The target is a bacterial acylphosphatase.

Target sequence: MATRLIIHGRVQGVFYRDWTVRTAGGLALSGWVRNLSDGTVEAHLEGEADKVRSLIERMHEGPPRAEVSRIEESEAAPEGLSTFERR

Starting minibinder sequence: HNKSKKELKKELKKKIKKIIKNAEKLEDKKILKRIKKDLKDVYENGGNKAWDAFYAYLDNALDGKKSKISFKIADLLHQAWLTDKKIKAQ

Backbone model:
Amino acid sequence: MATRLIIHGRVQGVFYRDWTVRTAGGLALSGWVRNLSDGTVEAHLEGEADKVRSLIERMHEGPPRAEVSRIEESEAAPEGLSTFERR
Amino acid sequence: HNKSKKELKKELKKKIKKIIKNAEKLEDKKILKRIKKDLKDVYENGGNKAWDAFYAYLDNALDGKKSKISFKIADLLHQAWLTDKKIKAQ
């Protein structure tokens, strides 16, 4: 089971992806994060459920200039990832 | 609020110098030249538009660069912006 997120708000151009990679790495989570052309950020999370929850909670704050308005969550197929990377 | 506006500007200048020092480690003359220009603009003229443009440039320009240096630059950039925010709140 993997979790897919769409992050809304002032989330591009504020180092949100960089922050996500660093934070996910510290929680030993795998996945990826990318900017979408509509101004949102998309993330794919794999790992222990309590660590995934912890990351999502922290993602509501993000780095200092980020202003997250909401995070959409959905289920996703596992990709078998071993790292957390920017895409 | 013990620090004066003048003291905060000195701190901002110190953080700017550290950003440049770390950016030199990227060994990319084009990025370094742009960082120096944008840092001068935010230091001298500052404002939401100048900071927005600088953040957006760096967020994209550092995307392919190696994470240790990029994380350090991001941390320093956030500290510089927070110092500037304190200056403008006075």

Nothing here has been measured: all structures and effects on binding come from a structure prediction model.

## Candidate 1: L58F

The binder with L58F is predicted to be a far weaker hit than the starting design, which remains the baseline. L58, in helix 3 of the binder, rests against F15 of the target, and the new phenylalanine does the same. The contacts therefore do not explain the loss, although a larger, more rigid side chain may fit poorly in the space that leucine fills.

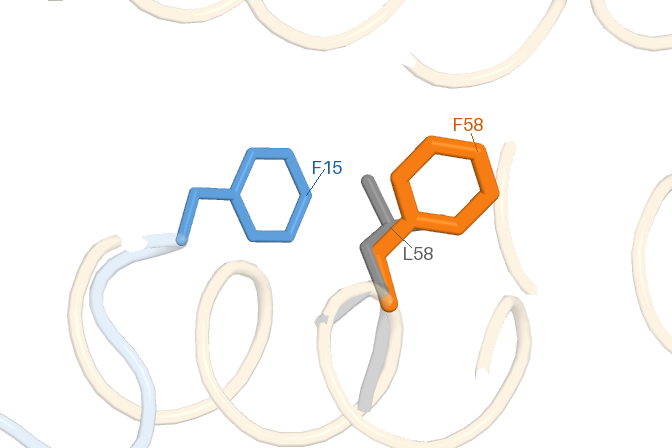
L58F beside target F15, with the old side chain in gray, the new one in orange and the target in blue. Here and below, any dashes link polar atoms that lie close in one sampled model; the text counts only contacts that most of the models share.

## Candidate 2: L77Q

Predicted binding after L77Q is far worse than that of the baseline, and the mutation is discarded. L77 reaches target F15 from the binder's helix 4, whereas glutamine finds no lasting contact. Binder L62 also loses touch with F15, and binder W81 with target P64. A polar amide is probably a poor substitute for leucine among the nonpolar groups around the F15 ring.

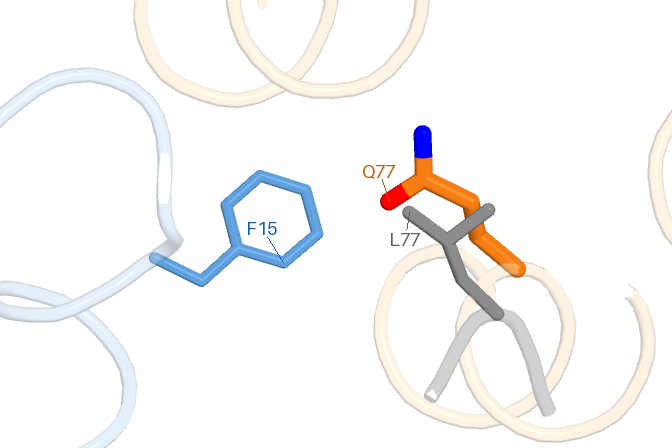
L77Q shown with target F15.

## Candidate 3: Y55S

For Y55S, the model reports severely impaired binding, so the baseline keeps its tyrosine. From helix 3, Y55 lies against target V14, F15 and R65. Serine exchanges that packing for a hydrogen bond to the backbone of target G13. Binder A56 gains a backbone hydrogen bond to G13 as well, while binder D63 loses its salt bridge to target R86. The new hydrogen bonds apparently cannot replace the broad surface of an aromatic ring.

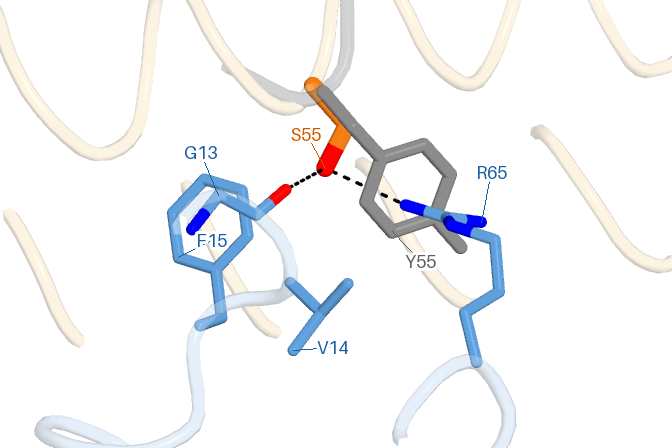
Y55S with target G13, V14, F15 and R65.

## Candidate 4: D52Y

Once D52Y is in the sequence, affinity is expected to be much lower, and the baseline stands. D52, in helix 3, forms a salt bridge with target R65. With tyrosine there, the model cannot place the binder reliably, so no new contacts can be described. Loss of the negative charge is a plausible cause, though the added bulk could also matter.

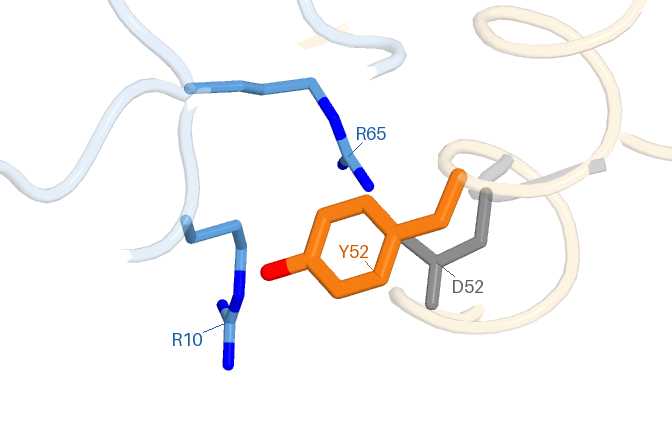
D52Y laid onto the baseline's pose, near target R10 and R65.

## Candidate 5: F71E and H78F

The binder with F71E and H78F is modelled as a much weaker hit than the baseline, and neither mutation is kept. Both sit in helix 4. F71 lies against target D18, V21 and R22, with a backbone hydrogen bond to R22, and H78 meets target P64. The double mutant has no dependable binding pose. Because the positions change together, the loss cannot be assigned to either.

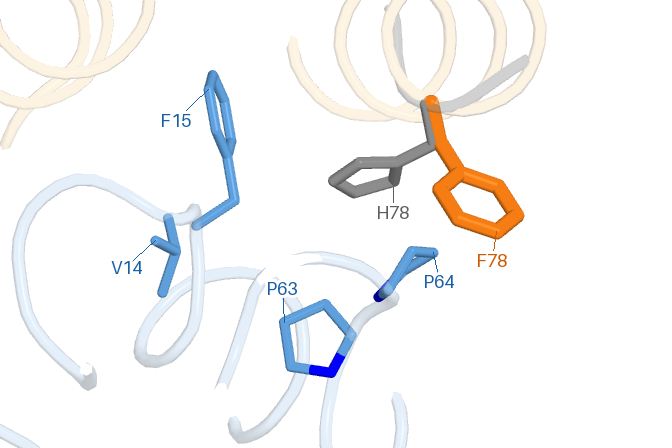
H78F superimposed on the baseline's pose, with target V14, F15, P63 and P64.

## Candidate 6: S70K

Computed binding after S70K is better than that of the baseline. Serine at this helix 4 position only grazes target D18, but the longer lysine lies against it and forms a salt bridge. Meanwhile, binder D59 comes near the like charge of D18 and loses its hydrogen bond to the backbone of target F15. The new charge pair seems to outweigh these costs, and S70K joins the baseline.

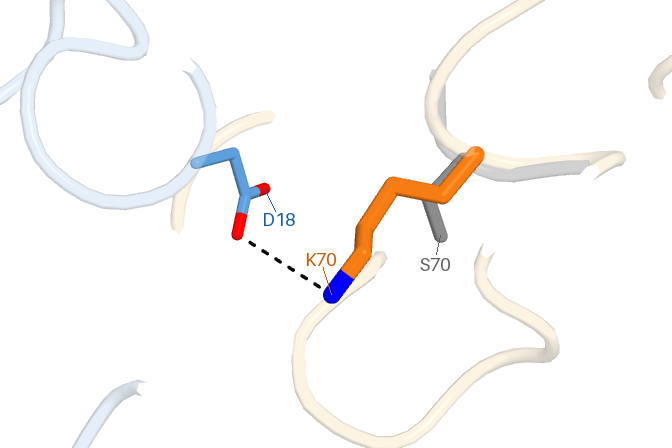
S70K beside target D18.

## Candidate 7: F71A

The model's output for F71A is impaired binding, and the mutation is dropped. In the baseline, the F71 ring covers target D18 and R22, while alanine hardly reaches R22. Even charged residues have methylene groups that a ring can lean on, and losing this packing against the target's helix probably accounts for the decline.

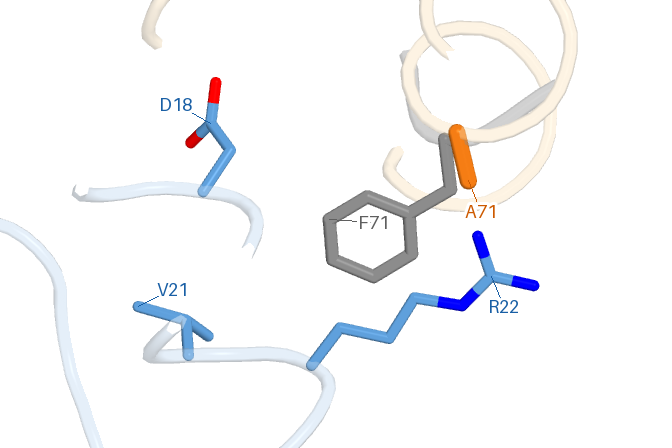
F71A with target D18, V21 and R22.

## Candidate 8: W81Y

With W81Y in the sequence, predicted affinity is lower, so tryptophan stays. W81, in helix 4, sits against target P64 and R65. Tyrosine keeps both partners, and binder H78 even gains contact with target F15, so the contacts alone do not account for the result. The larger indole ring may simply cover the proline and arginine more fully.

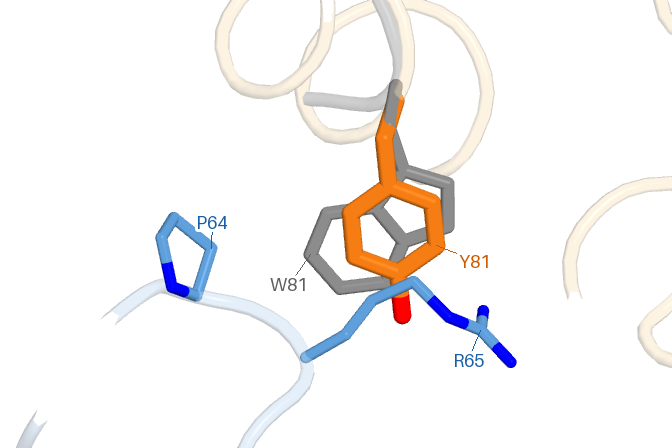
W81Y next to target P64 and R65.

## Candidate 9: D75F

The binder with D75F is a far weaker hit in the prediction, leaving the baseline unchanged. D75 pairs with target R22 in a salt bridge from helix 4. Phenylalanine cannot make that interaction, and the model settles on no convincing pose. As at binder position 52, an aromatic ring appears unable to stand in for an acid facing an arginine.

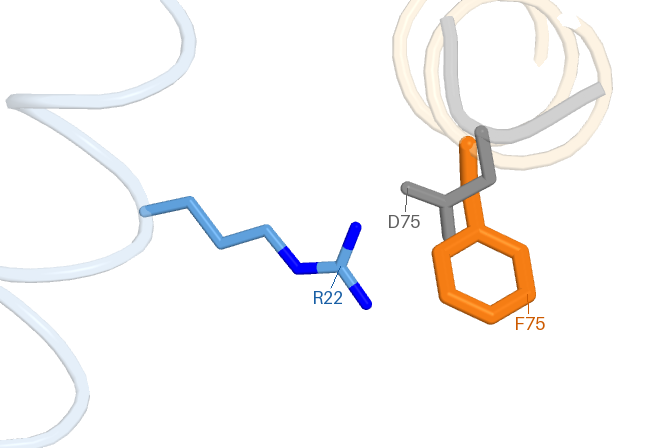
D75F shown with target R22.

## Candidate 10: H78D

Modelled binding after H78D is worse than that of the baseline, and histidine is retained. Aspartate still touches target P64, as histidine does, but binder L62 loses its contact with target F15. A small, charged carboxylate is costly to remove from water and probably suits the nonpolar proline less well than a histidine ring does.

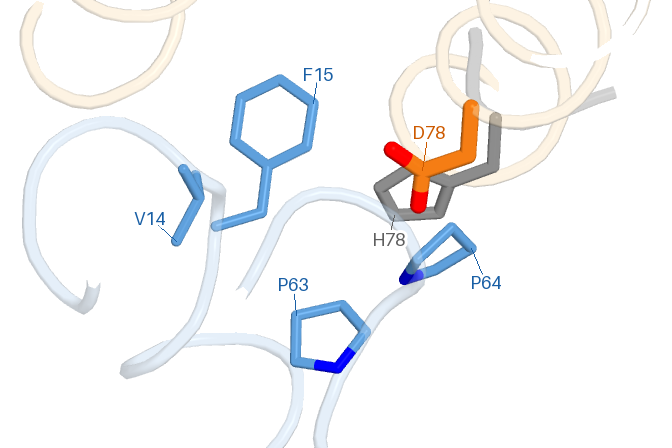
H78D with target V14, F15, P63 and P64.

## Candidate 11: W81M

For W81M, the model gives greatly impaired binding, and the baseline again keeps tryptophan. Methionine gives up the packing against target P64 and only brushes R65, while binder Y55 loses contact with target V14. Tyrosine at position 81 preserves the local packing and suffers a smaller predicted loss. Together, these candidates suggest that the site needs a flat aromatic surface, preferably a large one.

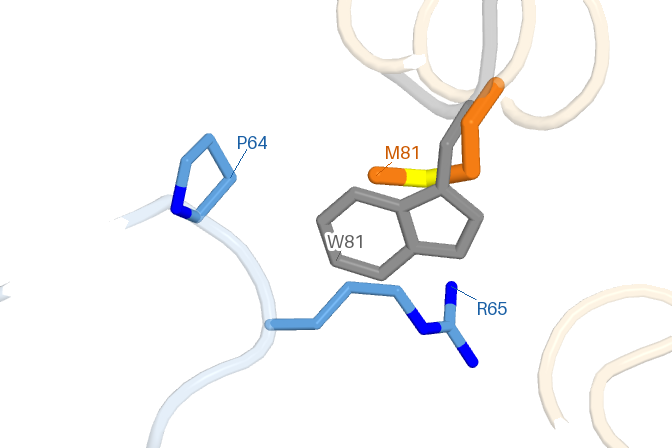
W81M beside target P64 and R65.

## Candidate 12: N60D and L82K

Once N60D and L82K are in the sequence, affinity is predicted to be higher, and both enter the baseline. In helix 3, N60 only skims target R17 and R86, whereas aspartate forms a salt bridge with R17. In helix 4, L82 scarcely meets target P64, whereas lysine lies against it. Binder D59 also regains its hydrogen bond to the backbone of target F15. The added charge pair and the added packing are both plausible contributors, and this candidate cannot separate them.

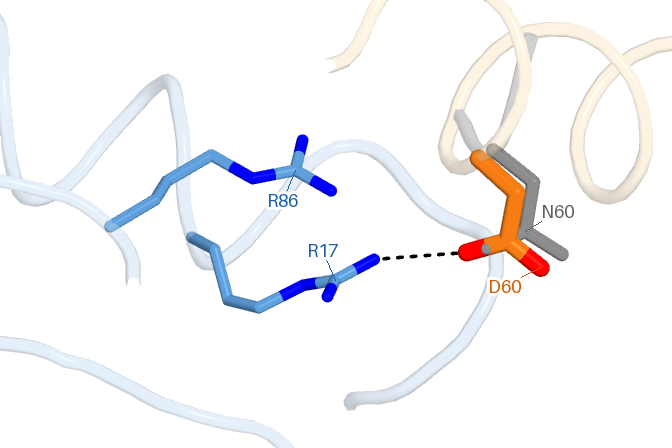
N60D with target R17 and R86.

## Candidate 13: D60N and K70S

The binder with D60N and K70S is computed to be a much weaker hit than the baseline, so D60 and K70 stay. These reversions leave L82K as the only difference from the starting design. The salt bridges from binder position 60 to target R17 and from position 70 to target D18 both fade to glancing contacts.

Some repulsion is relieved, between binder K70 and target R86 and between binder D59 and target D18, but apparently too little to compensate. The result supports the joint value of D60 and K70 without showing the share of each.

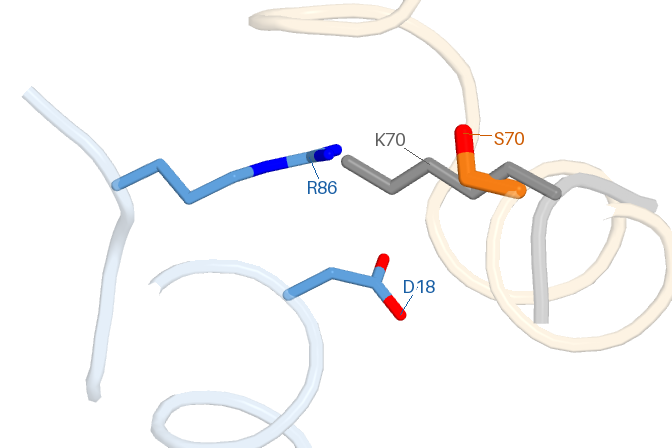
K70S with target D18 and R86.

## Candidate 14: L58F

Predicted binding after L58F, now made in a background of N60D, S70K and L82K, is far worse than that of the baseline. Phenylalanine again keeps leucine's contact with target F15. This time, binder L62 loses touch with F15, and binder D59 loses its hydrogen bond to the backbone of target V14. A large loss in both backgrounds suggests that the ring is the wrong size or shape for the site, and leucine is kept.

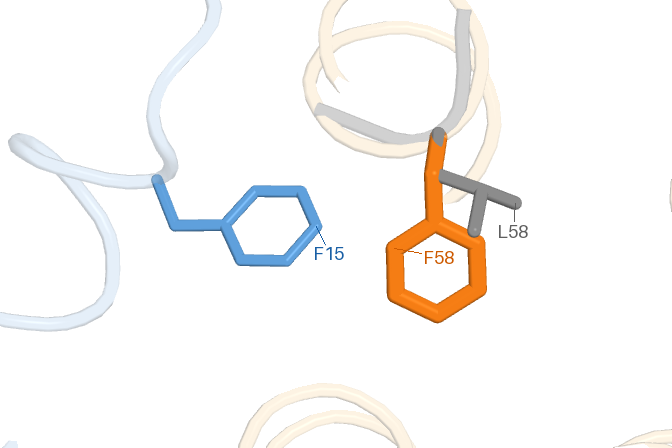
L58F next to target F15.

## Candidate 15: D59W and L62Y

The model's output for D59W with L62Y is severely impaired binding, and both helix 3 mutations are rejected. Binder D59 hydrogen bonds to the backbone of the target loop at G13, V14 and F15, and nestles against G13 and F15. It also forms salt bridges with target R17 and R86 and a backbone hydrogen bond to R86. Binder L62 rests on F15.

The double mutant cannot be placed with confidence. The rich network around D59 makes its replacement the likelier cause, but L62Y may contribute.

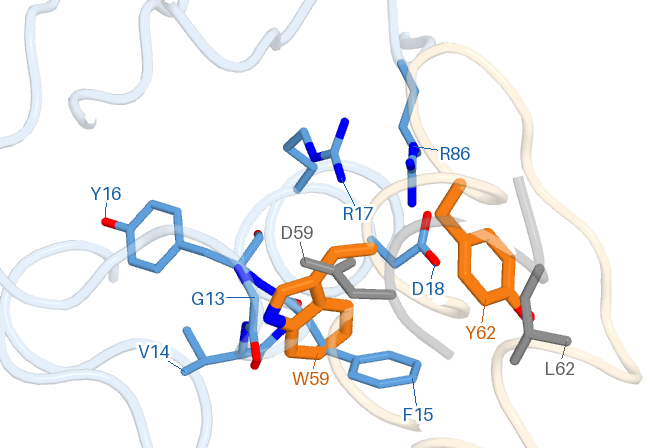
D59W and L62Y laid onto the baseline's pose, with target G13 through D18 and R86.

## Candidate 16: D59Y

With D59Y in the sequence, affinity is expected to be far lower, and the baseline holds. Again no reliable pose emerges, although binder L62 is untouched, so replacing D59 is enough to upset the predicted complex. A compact carboxylate can accept hydrogen bonds from a loop backbone while pairing with nearby arginines. Neither tyrosine nor tryptophan, both bulky and neutral, is likely to do both jobs.

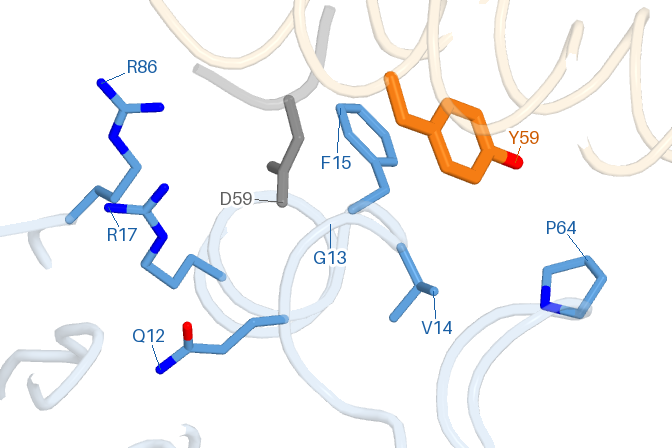
D59Y with target Q12 through F15, R17, P64 and R86.

## Candidate 17: A74Q

The binder with A74Q is predicted to be a stronger hit than the baseline, and the mutation is kept. A74, in helix 4, touches target F15. Glutamine preserves that contact and extends to hydrogen bond with target D18. Elsewhere, binder D60 gains a salt bridge with target R86, and binder H78 comes against F15. In exchange, binder D59 loses its hydrogen bonds to the backbone of target V14 and F15, and binder L62 loses contact with F15.

The contrast with L77Q is instructive. Glutamine probably helps here because it keeps the packing and finds a partner for its amide, neither of which it manages with the target at position 77.

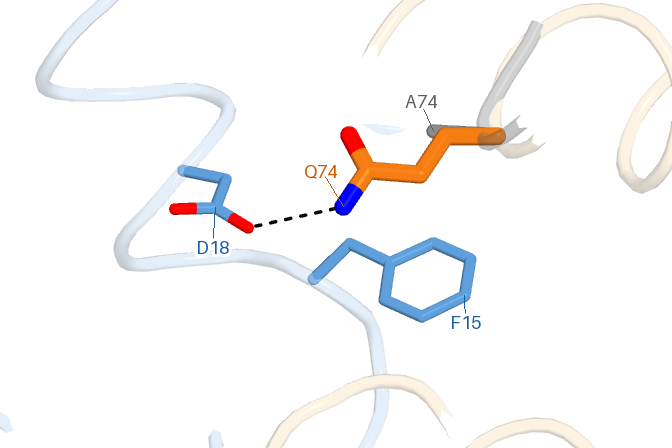
A74Q with target F15 and D18.

## The resulting design

Candidate 17 is the best design overall. It carries N60D, S70K, A74Q and L82K, and its predicted binding is far better than that of the starting design, with a confidently modelled interface.

Final sequence: HNKSKKELKKELKKKIKKIIKNAEKLEDKKILKRIKKDLKDVYENGGNKAWDAFYAYLDDALDGKKSKIKFKIQDLLHQAWKTDKKIKAQ

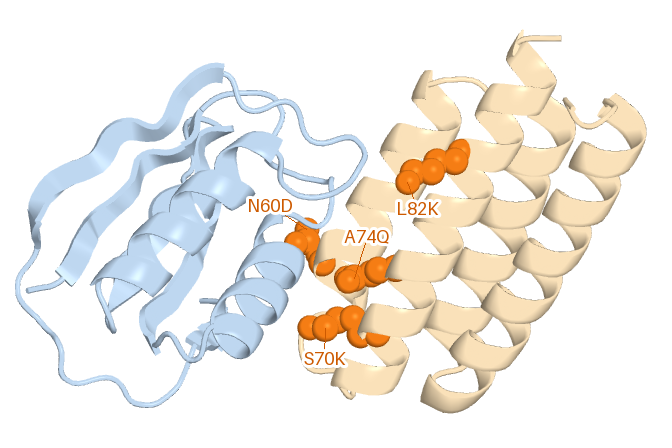
The whole final complex, with the target in pale blue, the binder in pale orange and the side chains that differ from the start as orange spheres.

The predictions favor a binder that surrounds target F15 with closely fitted side chains: an aromatic ring at binder position 55 and leucines at 58 and 77. Beside them, target P64 and R65 are best covered by tryptophan at 81, with histidine preferred over aspartate at 78.

Around this core, the predictions favor complementary charges. Aspartate at binder position 59 engages the target's G13 loop along with R17 and R86, while aspartates at 52 and 75 pair with target R65 and R22, respectively. Target D18 is well served by lysine at 70 and glutamine at 74. Aspartate at 60 and lysine at 82 are favored together, though their separate contributions are unknown.

The changes to avoid, according to the model, are replacing the acids at binder positions 52, 59 or 75 with aromatics, shrinking the rings at 55, 71 or 81, enlarging L58 to phenylalanine, and trading L77 for a polar side chain that has no partner.